Side-chain swaps in a minibinder against an IrrE N-terminal-like domain

The target is a bacterial IrrE N-terminal-like domain-containing protein.

Target sequence: MNSRKRKEINKFSEQLSEILELTPPIDVYELVKKLDGDIVYAEDADGKEAKIEKCENEDYNFRITLPHNTSPLRDRFTIAHEIGHLFLHMGYLVDEDKWESTPTYKDSAYYRSGHSEEEYEANEFAASLLMPQKEFFEICRKNKKNNIYNITSIADYFETSTDAAKNRGRWLGLFSWE

Starting binder sequence: RRPPPGEGEPIPFEGWFSGEDDRRRPAPETDDEEELAASPNYIRVAAKYRGTVDERIDRYLNGEDRQ

This is the structural model for those sequences.
């Protein structure tokens, strides 16, 4: 993913948050409801990956299936990641022709390797949605002393893992990559 | 042959949650920056902005372009 695409994804998530009046910490479960989607947990404990699929019923337009053996913070990022696929790769509410041509089922395990460009884009969307750039700069400033940030306080504010907050700050140019 | 993600490399999904969150570890009782940086509770300012990151943050928050 090049820097131009990264900027486009960040701008898109910012626009979405403005339209939907989202503020951190983001309630991803309410967001899915606002988007006319559904969230369920896999029935079998061997499900290792989340998936999102287009639905053709009147109750909801898509469904996110979450695996077992996770955590609330991981679930928040996973849901945001699948919403990234919804908008960026399936065209939901953005590209009617693309959404119309999207199959009603897709096994996201096919993209789980972390080598797919679409997976990297969905990660960037999730980070940007959960940790909007303006608020992230503000919270980082509040939690910095000299040349060190309190990353647990920053992560707590956004309700993300410390790994997610570190990654966000590194890509935004605020944190060391060391 | 498979180097870890470097500066500017995309991070795979598992790298957003790799390892355990260390929030339960006690914070260091010190103001020593080197000791704080060794703790999982802290992270250093980007080397590019060491000593100047407040200006970088101020420019962004005052409506200037990202820099």
């Amino acid at each position: 993913m090049n820097s131009r695409k990264r900027k486009e994804i960040n701008k898109f998530s910012e626009q979405l948050s403005e339209i939907l009046e989202l503020t951190p910490p983001i309630d991803v479960y309410e967001l899915v409801k606002k988007l006319d989607g559904d969230i369920v947990y896999a029935e079998d404990a061997d499900g290792k990956e989340a998936k999102i699929e287009k639905c053709e019923n009147e109750d909801y337009n898509f469904r996110i299936t979450l695996p077992h053996n996770t955590s609330p913070l991981r679930d928040r990022f996973t849901i945001a990641h699948e919403i990234g696929h919804l908008f960026l790769h399936m065209g939901y509410l953005v590209d009617e022709d693309k959404w119309e041509s999207t199959p009603t089922y897709k096994d996201s395990a096919y993209y789980r390797s972390g080598h797919s460009e679409e997976e990297y884009e969905a990660n960037e969307f999730a980070a940007s949605l959960l940790m909007p750039q303006k608020e992230f700069f503000e919270i980082c400033r509040k939690n910095k002393k000299n040349n060190i940030y309190n990353i647990t306080s920053i992560a707590d504010y956004f309700e993300t893992s410390t790994d997610a907050a570190k990654n966000r700050g590194r890509w935004l140019g605020l944190f060391s990559w060391e | 042959r498979r180097p870890p993600p470097g500066e500017g490399e995309p991070i795979p999904f598992e790298g957003w949650f790799s390892g355990e969150d260390d929030r339960r570890r006690p914070a260091p009782e010190t103001d020593d920056e080197e000791e704080l940086a060794a703790s999982p509770n802290y992270i250093r300012v980007a080397a590019k902005y060491r000593g100047t990151v407040d200006e970088r943050i101020d420019r962004y928050l005052n409506g200037e372009d990202r820099q």

All structures and binding effects described here are computed, not measured.

The first candidate makes the swaps Y49I and L61K in the starting binder, which is the template until a candidate improves on it. The binder's loop residue Tyr49 only grazes target Gly173, while Leu61, in its fourth helix, rests against target Phe137 and Glu138. The model suggests that the pair leaves affinity far lower than before, and both are dropped. The candidate cannot be placed reliably on the target, so its contacts offer no explanation.

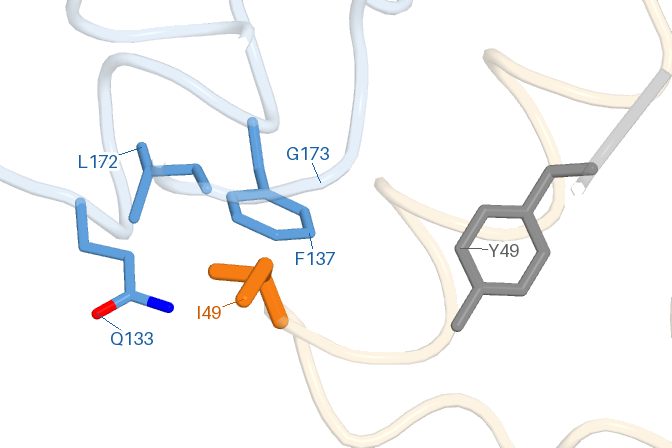
Y49I, laid onto the template's pose near target Phe137, Leu172 and Gly173, with the old side chain gray, the new one orange and target residues blue. Dashes in these pictures mark polar contacts in a single prediction; the text follows the consensus of the predictions, so the two can differ.

The next candidate combines F17L and A27L. Phe17, in the binder's first helix, lies against target Arg74 and Phe77, and loop residue Ala27 has no lasting partner. Following these swaps, the predicted complex is more stable, and it becomes the template. Leu17 keeps both neighbors, Leu27 stays clear of the target, and the binder's Pro4 and Pro5 pick up target Glu178 and Trp177. Leucine may fit beside Phe77 more easily than a rigid ring, though neither swap is tested alone.

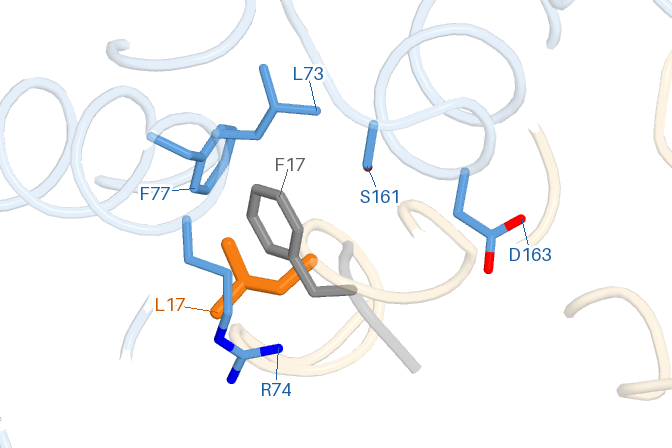
F17L beside target Arg74 and Phe77.

R23D and D54E come next. Arg23, in the binder's second helix, forms a salt bridge with target Asp156 and a hydrogen bond to the Thr160 backbone. Asp54, in the fourth helix, pairs with target Lys144. Placed in the template, these swaps shift predicted binding unfavorably and are discarded. Glu54 retains its salt bridge, but Asp23 loses hold of the target. A short, acidic side chain probably suits the surroundings of Asp156 poorly.

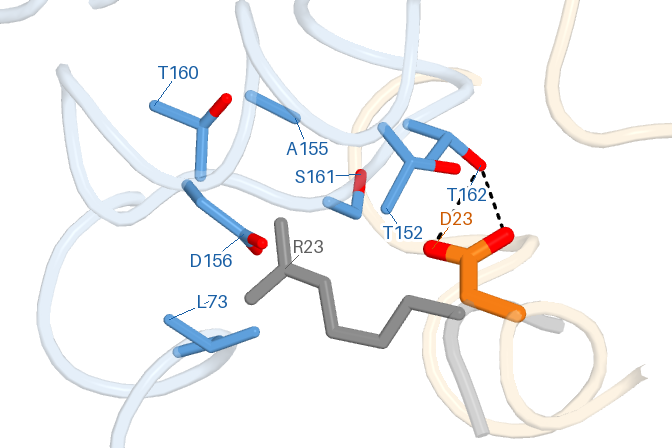
R23D near target Asp156 and Thr160.

R23Q replaces the same partner of target Asp156 and Thr160, while R66Y changes a tail residue with no regular contact. Variant and template are predicted to bind about equally, so the template stays. Gln23 hydrogen-bonds to both partners and lies along target Thr152, Ser161 and Thr162, and Tyr66 remains free. A positive charge at position 23 therefore seems dispensable.

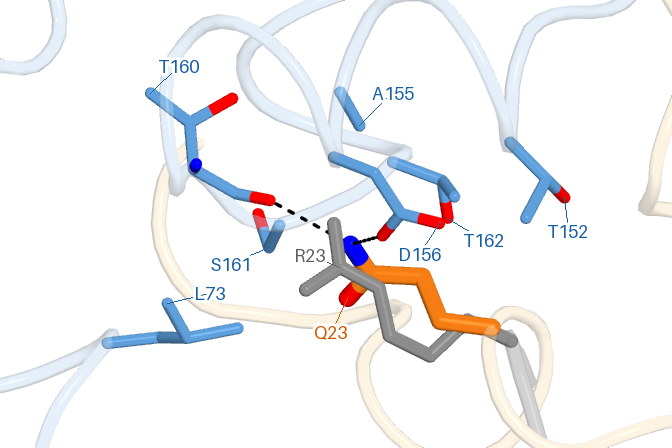
R23Q among target Thr152, Asp156, Thr160 and Thr162.

Another candidate pairs L17I with G19A. The binder's Leu17 touches target Arg74 and Phe77, and the backbone of its loop residue Gly19 bonds to target Thr162. The model suggests that affinity stays about where it was, and the template is unchanged. Ile17 makes the same contacts as leucine, so either aliphatic shape appears acceptable. The Thr162 bond and the salt bridge from binder Glu14 to Arg74 disappear without evident cost.

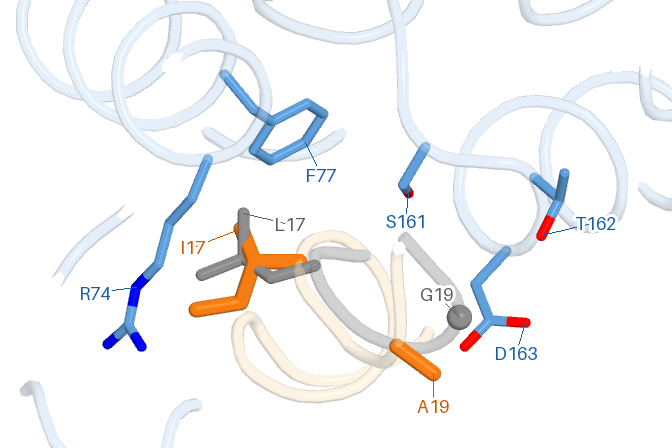
L17I and G19A near target Arg74, Phe77 and Thr162.

E7L and R66D alter opposite ends of the binder, where Glu7 leans on target Trp177 and Arg66 is unengaged. Following these swaps, the modelled complex is about equally stable, and neither is kept. Leu7 meets the same tryptophan and Asp66 finds no partner, suggesting that charge matters little at these loop positions.

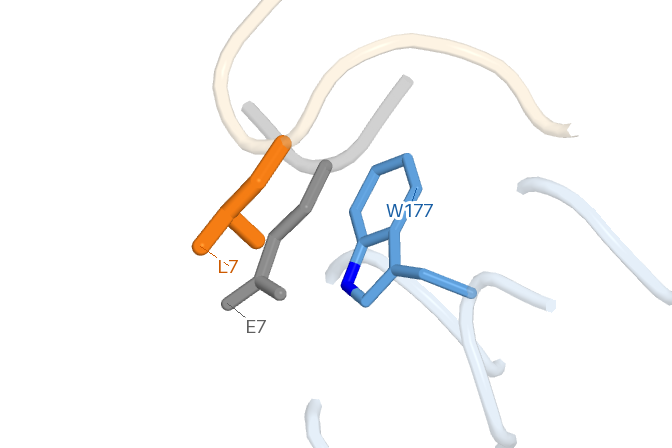
E7L beside target Trp177.

W16F is then tried with D54E. Trp16, in the binder's first helix, nestles among target Phe77, Asn123, Ala127, Ala164 and Asn167, and Asp54 bridges to target Lys144. In the template, the pair shifts predicted binding very unfavorably and is rejected. Glu54 again preserves the bridge, whereas Phe16 no longer reaches Ala127. The smaller ring likely underfills the pocket, although Glu54 may share the blame.

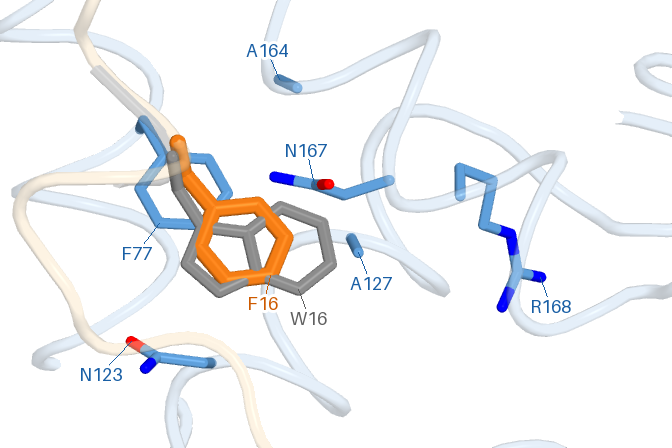
W16F among target Phe77, Asn123, Ala127, Ala164 and Asn167.

The following candidate carries R23K and A46F. The binder's Arg23 holds target Asp156 and Thr160, and its loop residue Ala46 sits against target Leu174 and Phe175, with a backbone bond to the former. Against the template, this variant is predicted to bind more weakly, and it is set aside. Lys23 keeps its charge yet makes no persistent contact. Phe46 spreads onto target Gly173 and Trp177, while the binder's Pro4 and Pro5 lose their contacts nearby. Either the disengaged lysine or crowding by the ring could be responsible.

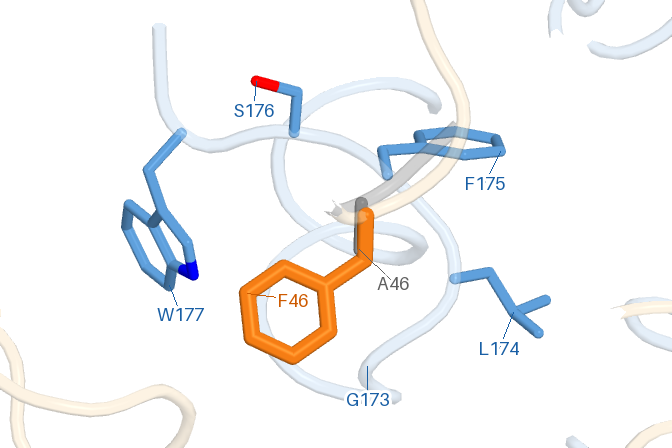
A46F beside target Gly173, Leu174, Phe175 and Trp177.

R2K is combined with L61K. Arg2, in the binder's opening loop, forms a salt bridge with target Asp163, and Leu61 covers target Phe137 and Glu138. The model suggests that these swaps leave affinity lower than before, so the template stands. Neither lysine engages the target. Both candidates containing Lys61 fare poorly, consistent with Phe137 preferring a nonpolar neighbor, but the lost salt bridge may also count.

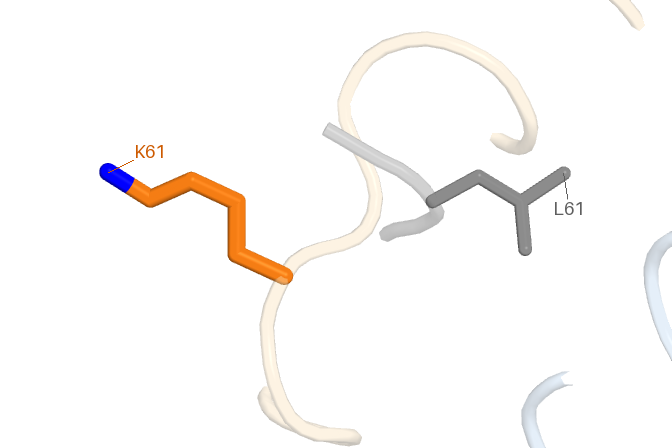
L61K, with the old binder laid onto the new pose and no target residue close enough to be drawn.

Next are L17D and R50L. The binder's Leu17 contacts target Arg74 and Phe77, and its loop residue Arg50 lies on target Asn147. Following these swaps, the predicted complex is less stable, and both are dropped. Leu50 keeps its contact. Asp17 forms a salt bridge with Arg74, but leaves Phe77 and sits near the like charge of target Asp163, while binder Glu14 loses its own bridge to Arg74. The new ion pair probably fails to repay the lost nonpolar contact.

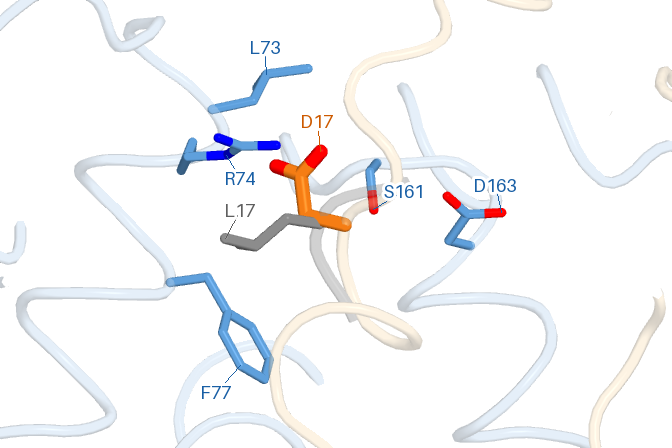
L17D near target Arg74, Phe77 and Asp163.

E20Q accompanies A46K. Glu20, in the binder's second helix, hydrogen-bonds to target Ser71 and touches Leu73, while Ala46 adjoins target Leu174 and Phe175. Placed in the template, these swaps leave predicted binding roughly where it was and are not adopted. Gln20 preserves both contacts, and Lys46 keeps the backbone bond to Leu174. Position 46 can apparently accept a longer side chain, at least a flexible one.

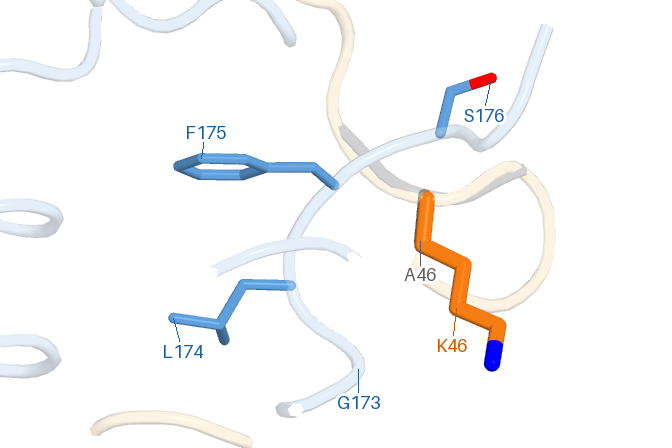
A46K beside target Gly173, Leu174 and Phe175.

Another candidate joins W16Y and I43T. The binder's Trp16 occupies the pocket containing target Ala127, and Ile43, on its strand, touches target Tyr149, Ile151, Lys166 and Phe175. Compared with the template, the variant is predicted to bind far more weakly and is rejected. Tyr16, like Phe16, falls short of Ala127. Thr43 keeps its backbone pairing with Tyr149 but loses Lys166. The repeated pattern points to a need for tryptophan's larger ring, though a polar threonine among nonpolar neighbors may also hurt.

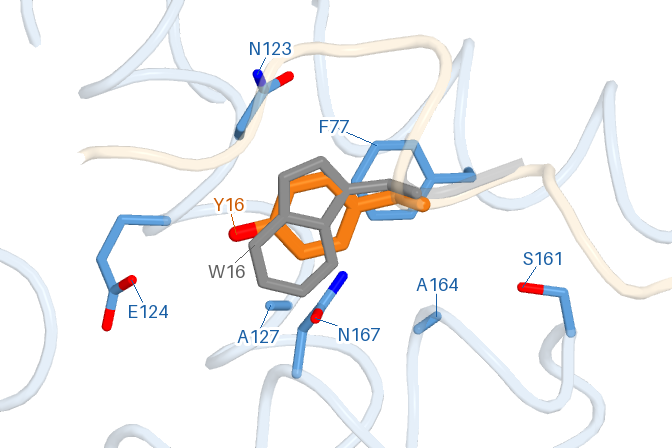
W16Y among target Phe77, Asn123, Ala127 and Asn167.

G6K is tried with R23I. The binder's loop residue Gly6 only brushes target Trp177, and Arg23 makes its polar links to target Asp156 and Thr160. The model suggests that the pair leaves affinity higher than before, and both enter the template. Lys6 remains marginal. Ile23 gives up the polar links to settle against target Thr152 and Ala155, and binder Glu20 gains a salt bridge with target Arg74. Nonpolar packing plausibly serves better here than an ion pair that must compete with water, although Lys6 may contribute.

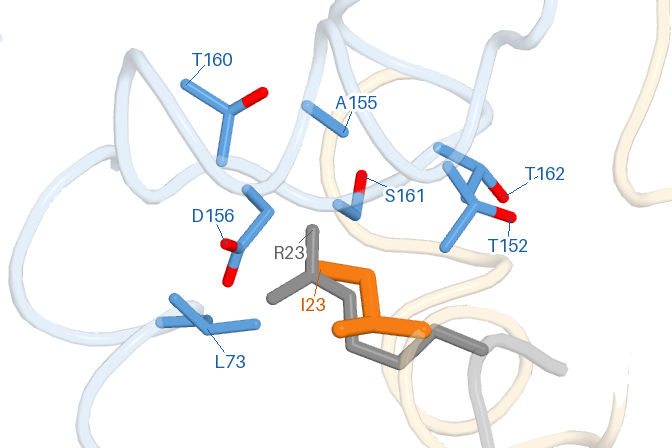
R23I near target Thr152, Ala155 and Asp156.

L17S and Y49E follow. The binder's Leu17 rests on target Arg74 and Phe77, and Tyr49 skims target Gly173. Following these swaps, the modelled complex is less stable, so neither is retained. Ser17 still touches Phe77 and makes a backbone hydrogen bond to Arg74, but no longer packs against that arginine. As with aspartate, a small polar residue probably covers this patch too thinly. Glu49 stays peripheral, and its share is unclear.

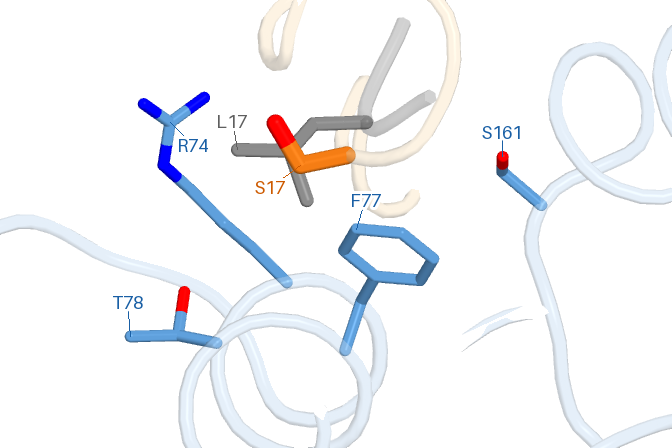
L17S beside target Arg74 and Phe77.

I23L is paired with R56Y. The binder's Ile23 contacts target Thr152 and Ala155, and Arg56, in its fourth helix, lies against target Phe137. Placed in the template, these swaps shift predicted binding favorably, and both are kept. Leu23 trades Ala155 for Thr162. Tyr56 keeps Phe137, extends onto target Gly173 and Leu174, and hydrogen-bonds to the Leu172 backbone. A ring with a polar tip seems well matched to this nonpolar surface edged by backbone, though the credit cannot be divided between the swaps.

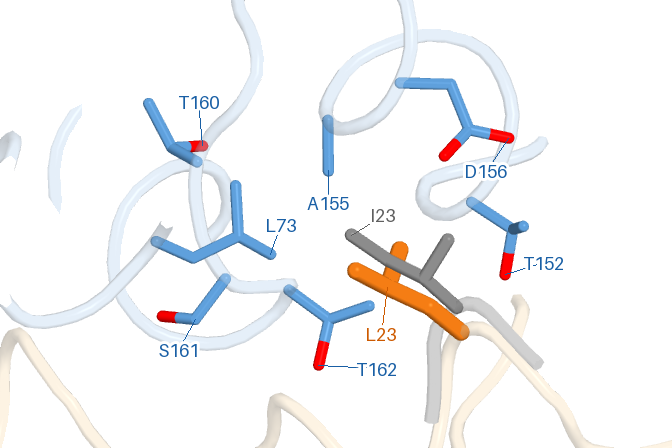
I23L near target Thr152, Ala155 and Thr162.

This candidate is the best overall. It carries G6K, F17L, R23L, A27L and R56Y, and is predicted to bind far better than the starting design, with a confidently modelled interface.

Final binder sequence: RRPPPKEGEPIPFEGWLSGEDDLRRPLPETDDEEELAASPNYIRVAAKYRGTVDEYIDRYLNGEDRQ

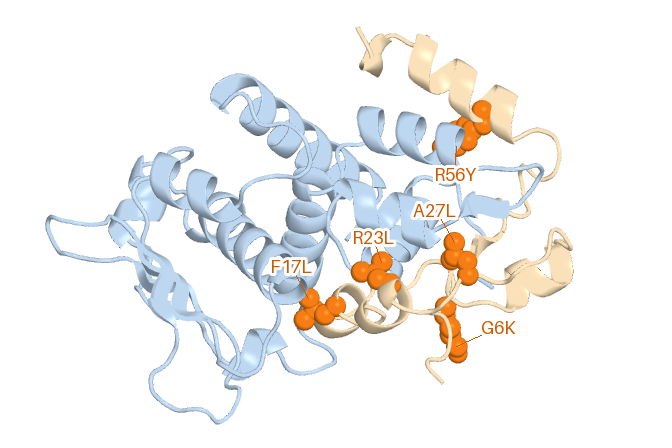
The final complex, with the target pale blue, the binder pale orange and the side chains that differ from the start as orange spheres.

The predictions favor a binder with tryptophan at position 16, reaching target Ala127, and leucine or isoleucine at 17, against target Arg74 and Phe77. At 23 they favor an aliphatic side chain beside target Thr152. Around target Phe137, they favor the binder's Tyr56 and Leu61, alongside the untested Ile57 and Tyr60. The binder's Ile43 is worth preserving with its backbone pairing to target Tyr149, as is the untested Phe13 against target Phe77, Thr78 and His81. Binder positions 7, 20 and 66 appear more tolerant.

Because the swaps come in pairs, these preferences are inferences. The predictions argue against smaller rings at binder position 16, small polar residues at 17, aspartate or lysine at 23, and lysine at 61, and more tentatively against replacing Tyr49 or lengthening Asp54.